# Recognizing a charged helical face on a phosphohexomutase domain

A protein surface that mixes small side chains, aromatic rings and charges asks two things of a binder: a close fit, and polar partners to replace the water it displaces. The largely helical site considered here, on a bacterial alpha-D-phosphohexomutase C-terminal domain-containing protein, poses this problem to a nanobody.

Target sequence: MPCADREKFSIVSALVEHFRERYEVIDVDGARVLFEEGWGLVRASNTQPVLVARCEARTKEGLDRICGIMKEALRKFPEVGDFEWEF

Starting nanobody: EVQLVESGGGVVQPGGSLRLSCAASGSISGALVAAWYRQAPGKQRELVALITSGGSTMSADSVKGRFTISRVNAKDTVYLQMNSLRPEDTALYYCYMNYRYGDESYRYWGQGTLVTVSS

Here is the predicted structure of the unmutated complex.
């Protein structure tokens, strides 16, 4: 996901604060949000002006649910460009 | 090190308005996120609103449409405009900023400013 260098880290920081209200969040390298059925991750690339998003889950239904939650949060940031989800 | 000082709290009637200010001792242009949190007696601290360096905002559902966060980098100040206040908005309101220097993240909190909404 294309994103300016400073803006990419700002968006990740905002996601950490946003998700921590309802979920356990590991913020070592981005915002890794823990769900009962798996996890979602958004991180800023250190080498390119992009955000990287990934979701994993035990089932396809869980994966779709987690991806939906992560995608909805990212849509709130108009500075995030067009992107394809990696699963 | 950055120090954050909140002001603008007070006692208001239901339906009233207040504007909170958070003055930083250093530039806020380097803050990745600025936010307001609140804590009511006997409750956990909760995120009220945040604003990114690019100006995008998020708000808690309980305050959506009533509270607006803004930042003015030239004044190194972040604001929370609170409208249509309700008794359940009574809390100690804290300013928060997260800075990034190199690979390190630095989180700063203010001391809080009290908002009381009562008849």
């Amino acid at each position: 996901m294309p994103c300016a260098d400073r803006e990419k880290f700002s968006i990740v920081s905002a996601l950490v604060e946003h998700f921590r209200e309802r979920y356990e969040v590991i913020d070592v390298d981005g915002a890794r949000v823990l769900f009962e059925e798996g996890w979602g991750l958004v991180r800023a690339s250190n080498t390119q002006p992009v955000l990287v998003a990934r979701c994993e889950a035990r089932t396809k239904e869980g994966l779709d649910r987690i991806c939906g939650i992560m995608k909805e949060a990212l849509r709130k940031f108009p500075e995030v460009g067009d992107f394809e989800w990696e699963f | 090190e950055v120090q954050l000082v909140e002001s603008g709290g007070g006692v208001v009637q239901p339906g009233g308005s207040l504007r909170l200010s958070c003055a930083a001792s250093g530039s806020i242009s380097g803050a990745l996120v600025a936010a307001w949190y609140r804590q009511a007696p006997g409750k956990q601290r909760e995120l009220v609103a945040l604003i990114t360096s690019g100006g995008s905002t998020m708000s808690a559902d309980s305050v959506k449409g009533r509270f607006t966060i803004s930042r003015v980098n030239a004044k190194d100040t972040v604001y929370l405009q609170m409208n249509s206040l309700r008794p359940e908005d009574t809390a100690l309101y804290y300013c928060y900023m997260n800075y990034r220097y190199g690979d390190e993240s630095y989180r700063y909190w203010g001391q809080g400013t009290l908002v009381t909404v009562s008849s």

All structures and binding changes here come from computation, not measurement. Numbering runs sequentially along each chain rather than by an antibody scheme. Every substitution is made in the binder, on the running best, which at first is the starting nanobody.

## Valine 33 to tyrosine, methionine 58 to threonine

Set against the running best, this variant has far inferior predicted binding. Val33, in CDR1, rests against target Ser13 and Ala14, and Met58, in CDR2, against target His18, Lys76 and Phe77. The variant cannot be placed reliably, and neither substitution can be blamed alone.

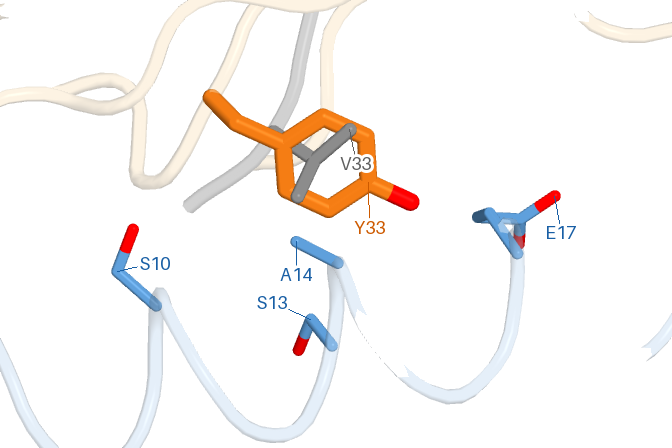
Valine 33 to tyrosine, with the old side chain gray, the new one orange, and target Ser10, Ser13, Ala14 and Glu17 blue. These views use one predicted model apiece and draw its polar contacts as dashes; some don't hold up in repeat predictions, and the text doesn't count them.

## Valine 33 to tryptophan, asparagine 98 to leucine

Prediction places this pair far below the running best, with no dependable binding geometry. Tryptophan may crowd target Ser13 and Ala14, while leucine's side chain cannot reproduce the hydrogen bond from binder Asn98 to that serine.

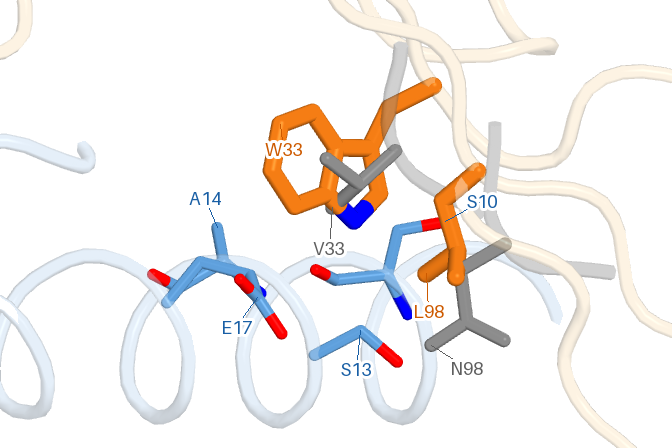
Valine 33 to tryptophan and asparagine 98 to leucine, near target Ser13, Ala14 and Glu17.

## Leucine 32 to threonine

The computed verdict is a large loss. Binder Leu32 lies against target Phe9, Ser10 and Ser13, with a backbone hydrogen bond to Ser10. The variant has no settled position, perhaps because shorter, more polar threonine covers this patch poorly.

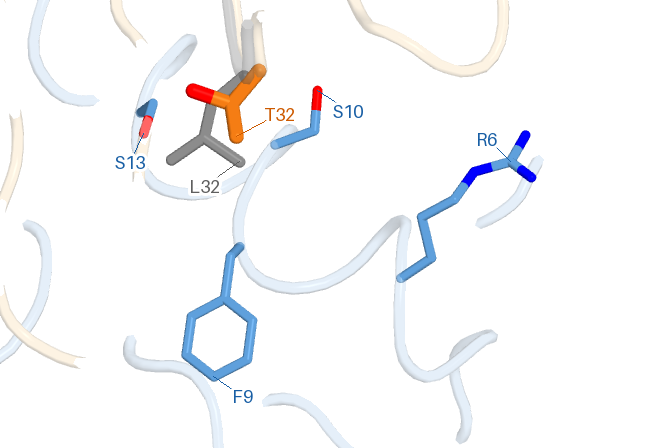
Leucine 32 to threonine, beside target Arg6, Phe9, Ser10 and Ser13.

## Valine 33 to glutamate

With this substitution, predicted binding weakens sharply, and no credible complex emerges. In valine's place against target Ser13 and Ala14, a carboxylate would probably lose water and face repulsion from target Glu17.

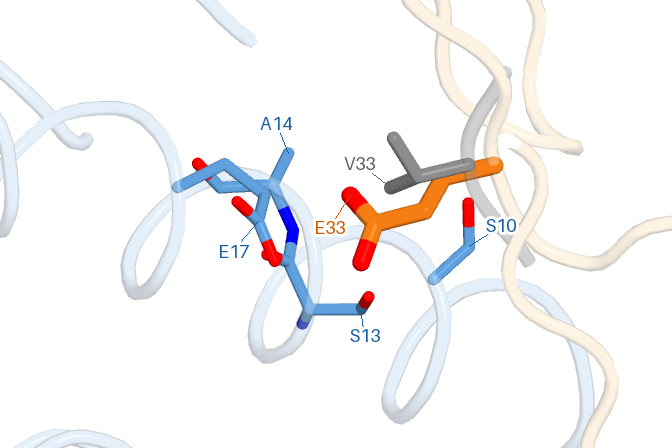
Valine 33 to glutamate, laid onto the earlier pose near target Ser13, Ala14 and Glu17.

## Leucine 32 to lysine, threonine 52 to valine

This pair is likely a major setback. Lysine brings charge where leucine meets target Phe9, and valine removes a hydroxyl beside target Phe77. Either could matter, but the variant's placement is too uncertain to tell.

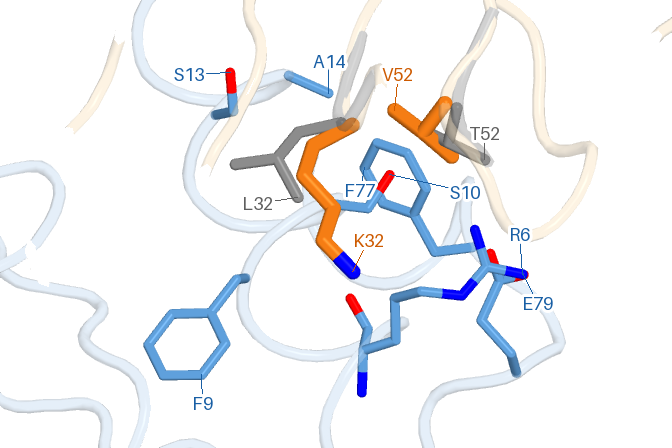
Leucine 32 to lysine and threonine 52 to valine, laid onto the earlier pose near target Phe9, Ser10 and Phe77.

## Serine 53 to arginine

Compared with the running best, this variant's modelled binding is far inferior. Binder Ser53 hydrogen-bonds to target Glu7 and Ser10. Arginine yields no trustworthy arrangement, possibly because its charge is unwelcome near target Arg6.

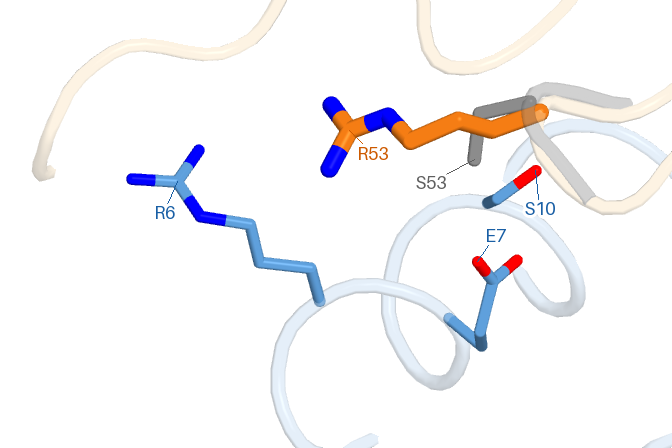
Serine 53 to arginine, beside target Arg6, Glu7 and Ser10.

## Valine 33 to isoleucine

Prediction places this variant above the running best. Ile33 keeps valine's contacts with target Ser13 and Ala14 and reaches target Glu17, which binder Leu47 now also touches. One extra carbon seems to improve the fit without adding charge or a bulky ring. This variant becomes the running best.

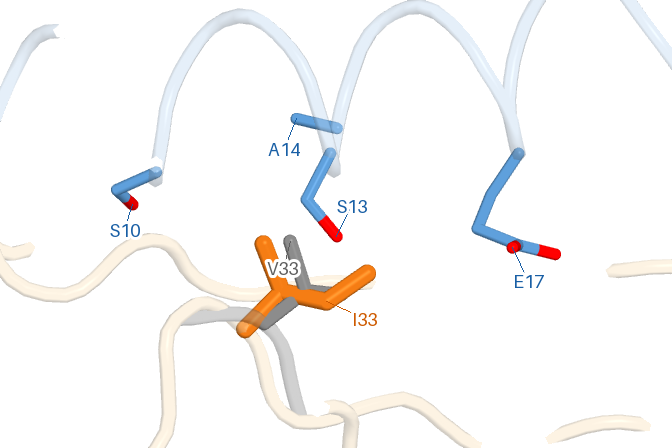
Valine 33 to isoleucine, beside target Ser13, Ala14 and Glu17.

## Serine 29 to threonine, isoleucine 33 to valine, threonine 52 to proline

The computed verdict is a heavy loss, without a well-defined complex. The variant gives up Ile33 and alters Ser29, which shares a backbone hydrogen bond with target Arg6. Proline may also distort CDR2 beside target Phe77, but these effects cannot be separated.

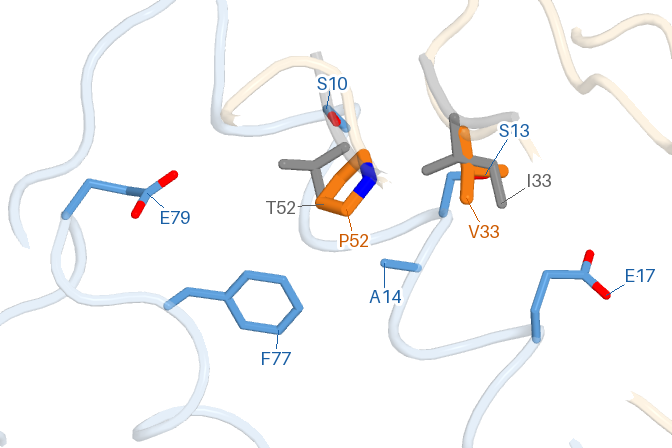
Threonine 52 to proline and isoleucine 33 to valine, near target Ala14, Glu17 and Phe77.

## Isoleucine 33 to glutamine, serine 56 to tyrosine

With this pair, binding is expected to weaken greatly. The modelled nanobody sits differently: position 33 leaves target Ser13, Ala14 and Glu17 for Glu24 and Leu34. Position 56 trades target Phe77 and a hydrogen bond to Glu79 for a patch around target Trp39 and a bond to target Glu56. New contacts need not mean a better interface.

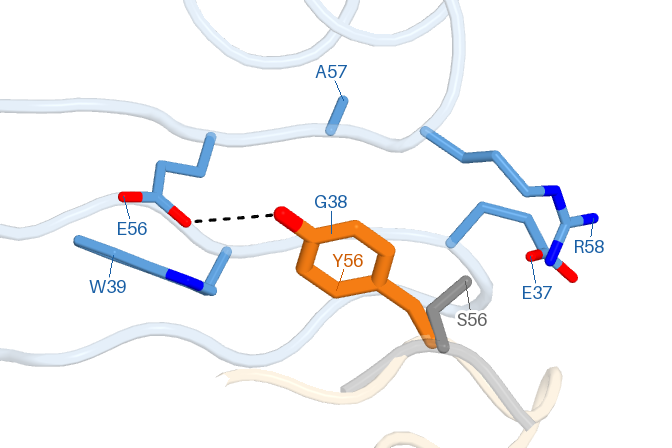
Serine 56 to tyrosine, with the old binder laid onto the new pose near target Trp39, Glu56 and Arg58.

## Methionine 58 to valine

This substitution is likely a setback. Valine touches the same target residues as methionine, His18, Lys76 and Phe77, so the contacts alone do not explain the decline.

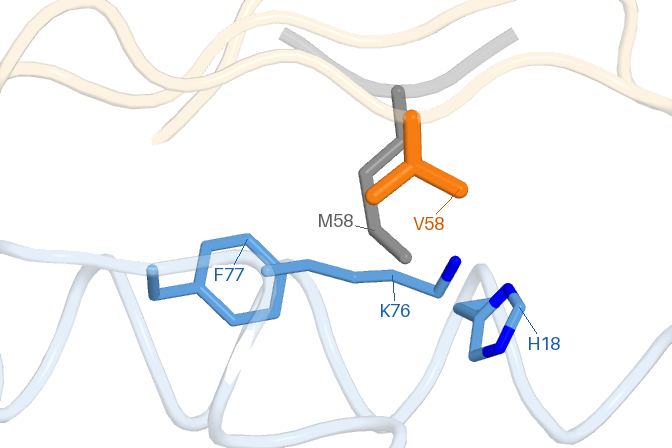
Methionine 58 to valine, beside target His18, Lys76 and Phe77.

## Serine 56 to asparagine, arginine 100 to leucine

Against the running best, this variant's predicted binding is much poorer. Binder Ser56 hydrogen-bonds to target Glu79, and binder Arg100 leans on target Phe9. Either interaction may suffer, but no reliable structure shows which.

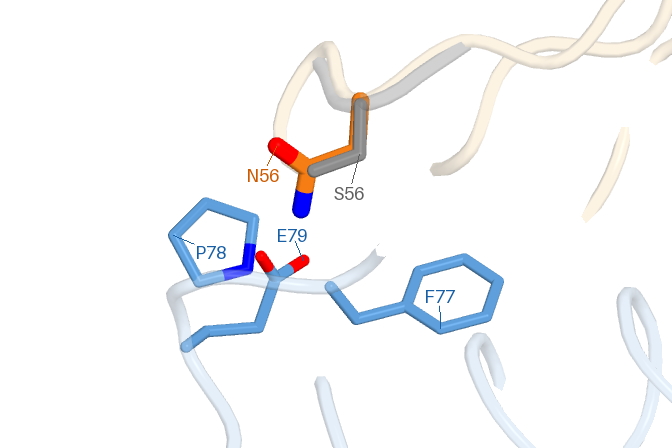
Serine 56 to asparagine, laid onto the earlier pose near target Phe77, Pro78 and Glu79.

## Serine 53 to phenylalanine

Prediction puts this variant about level with the running best. Phenylalanine loses serine's side-chain hydrogen bond to target Ser10, keeps the backbone one, and meets target Cys3 and Arg6. The exchange appears even, and the substitution is not carried forward here.

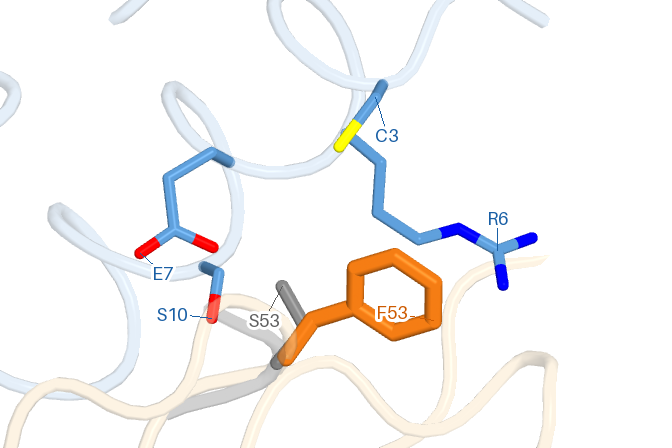
Serine 53 to phenylalanine, beside target Cys3, Arg6, Glu7 and Ser10.

## Leucine 32 to isoleucine, leucine 50 to serine, threonine 52 to tyrosine

The computed verdict is a large loss, leaving the binder's position unresolved. The substitutions change the branching against target Phe9, remove nonpolar cover from target Ala14 and add bulk beside target Phe77. Any of them could spoil the fit.

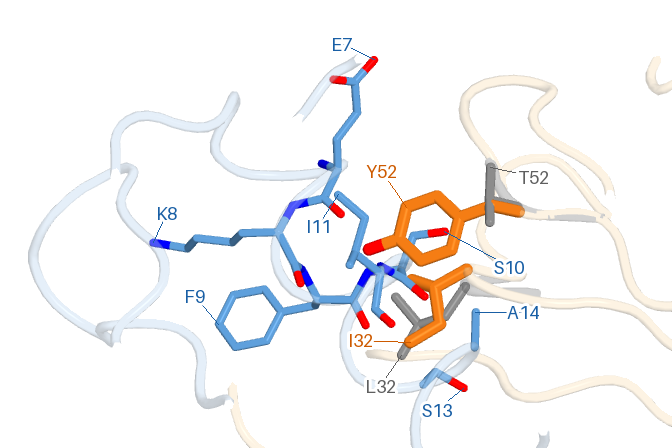
Threonine 52 to tyrosine and leucine 32 to isoleucine, laid onto the earlier pose near target Phe9, Ser10 and Ala14.

## Threonine 52 to glycine, tyrosine 96 to arginine, aspartate 103 to serine

With these substitutions, binding is predicted to weaken severely. Beforehand, binder Thr52 touches target Phe77, binder Tyr96 hydrogen-bonds to target Glu17, and binder Asp103 has no lasting partner. No convincing complex results. Glycine may loosen CDR2, but its share is unknown.

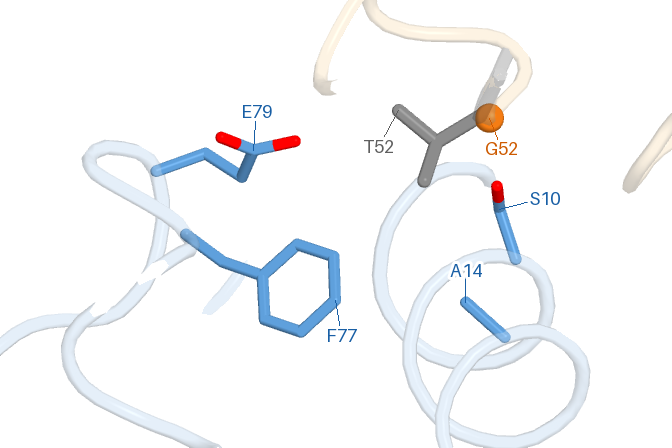
Threonine 52 to glycine, laid onto the earlier pose near target Ala14, Phe77 and Glu79.

## Serine 56 to glycine, arginine 107 to asparagine

This pair is likely a step backward. Glycine loses the hydrogen bond to target Glu79 and only grazes that region, while asparagine forfeits the salt bridge to target Asp27. Elsewhere, binder Met58 gains target Ala73 and binder Leu47 loses target Glu17. Either missing polar link could explain the decline.

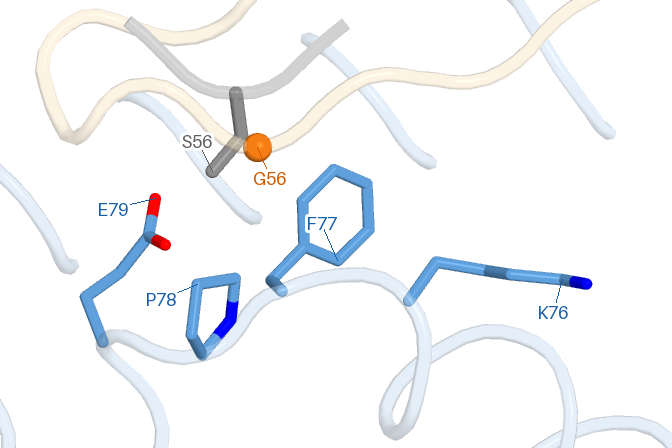
Serine 56 to glycine, beside target Lys76, Phe77, Pro78 and Glu79.

## Serine 53 to leucine, asparagine 98 to lysine

Set against the running best, this variant is nearly indistinguishable in predicted binding. Leucine replaces a side-chain hydrogen bond to target Ser10 with simple contact and retains the backbone bond. Lysine, like asparagine, hydrogen-bonds to target Ser13. These preserved links may explain the tolerance, and the running best stands.

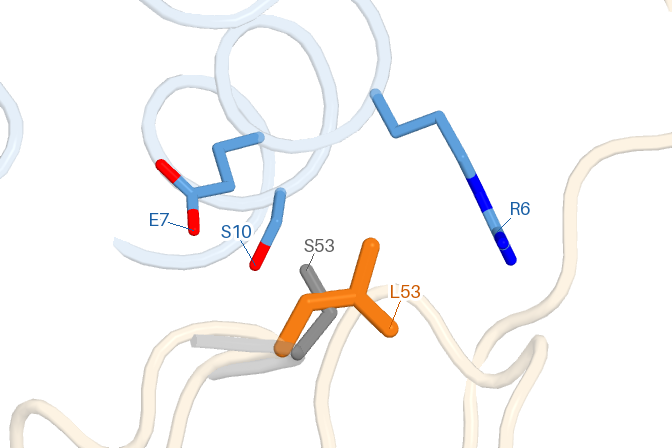
Serine 53 to leucine, beside target Arg6, Glu7 and Ser10.

## Serine 53 to phenylalanine, tyrosine 96 to arginine

Prediction ranks this pair above the running best. Phe53 lies against target Arg6 and keeps the backbone bond to target Ser10, while Arg96 replaces tyrosine's hydrogen bond to target Glu17 with a salt bridge. That glutamate gains a hydrogen bond from binder Asn98 but loses contact with binder Leu47. Binder Leu32 and Ile33 extend to target Arg6 and Ser10, respectively.

Since Phe53 alone is neutral, Arg96 probably supplies the gain, at least in its company. Both are carried forward.

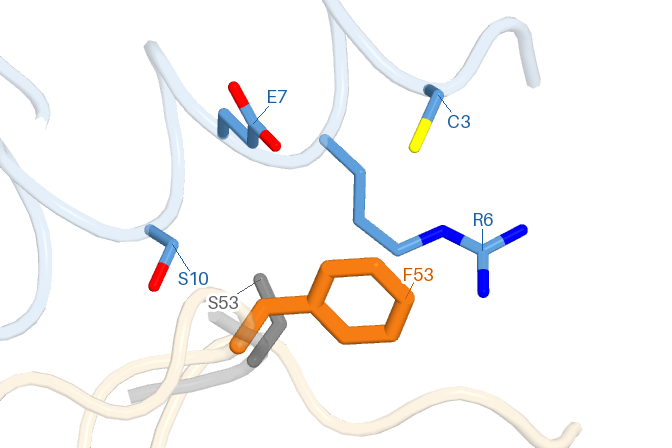
Serine 53 to phenylalanine, near target Cys3, Arg6, Glu7 and Ser10.

## Methionine 58 to valine, aspartate 103 to glutamate, arginine 107 to lysine

The computed verdict is a gain. Binder Val58 keeps target Lys76 and Phe77 but loses His18, and binder position 103 still lacks a steady partner. Lys107, like arginine, pairs with target Asp27 while lying near the like charge of target Arg20. These contacts do not explain the improvement, particularly as Val58 alone is unfavorable in an earlier background. All three substitutions are kept.

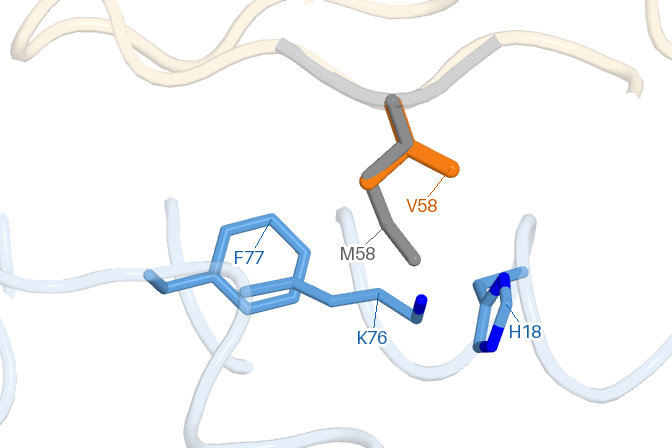
Methionine 58 to valine, near target His18, Lys76 and Phe77.

## What the predictions favor

The last variant is the best overall, with a confidently modelled interface and far better predicted binding than the start. It carries Ile33, Phe53, Val58, Arg96, Glu103 and Lys107.

Final sequence: EVQLVESGGGVVQPGGSLRLSCAASGSISGALIAAWYRQAPGKQRELVALITFGGSTVSADSVKGRFTISRVNAKDTVYLQMNSLRPEDTALYYCRMNYRYGEESYKYWGQGTLVTVSS

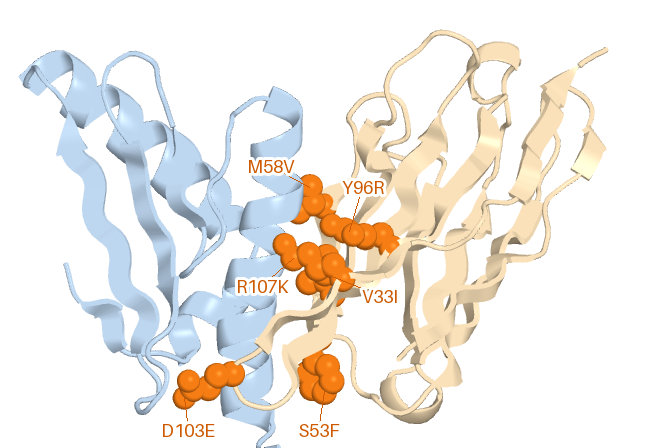
The final complex, with the target pale blue, the binder pale orange, and side chains that differ from the start as orange spheres.

The predictions favor medium-sized aliphatic side chains against the target helix bearing Phe9, Ser13 and Ala14: leucine at binder position 32 and isoleucine at 33, alongside Leu50. Target Glu17 is best served by a positive partner at binder position 96, with hydrogen bonds from binder Tyr37 and Asn98.

Around this core, the favored design keeps small hydroxyl-bearing residues at 52 and 56 for target Phe77 and Glu79, a nonpolar residue at 58, and a cation at 107 for target Asp27. These preferences rest mostly on combined substitutions and are less certain. Binder position 53 accepts nonpolar bulk while its backbone bond to target Ser10 persists.

The predictions disfavor threonine at binder position 32, glutamate at 33 and arginine at 53. More tentatively, they argue against aromatic rings at 33, replacing Thr52, and removing the outer polar links.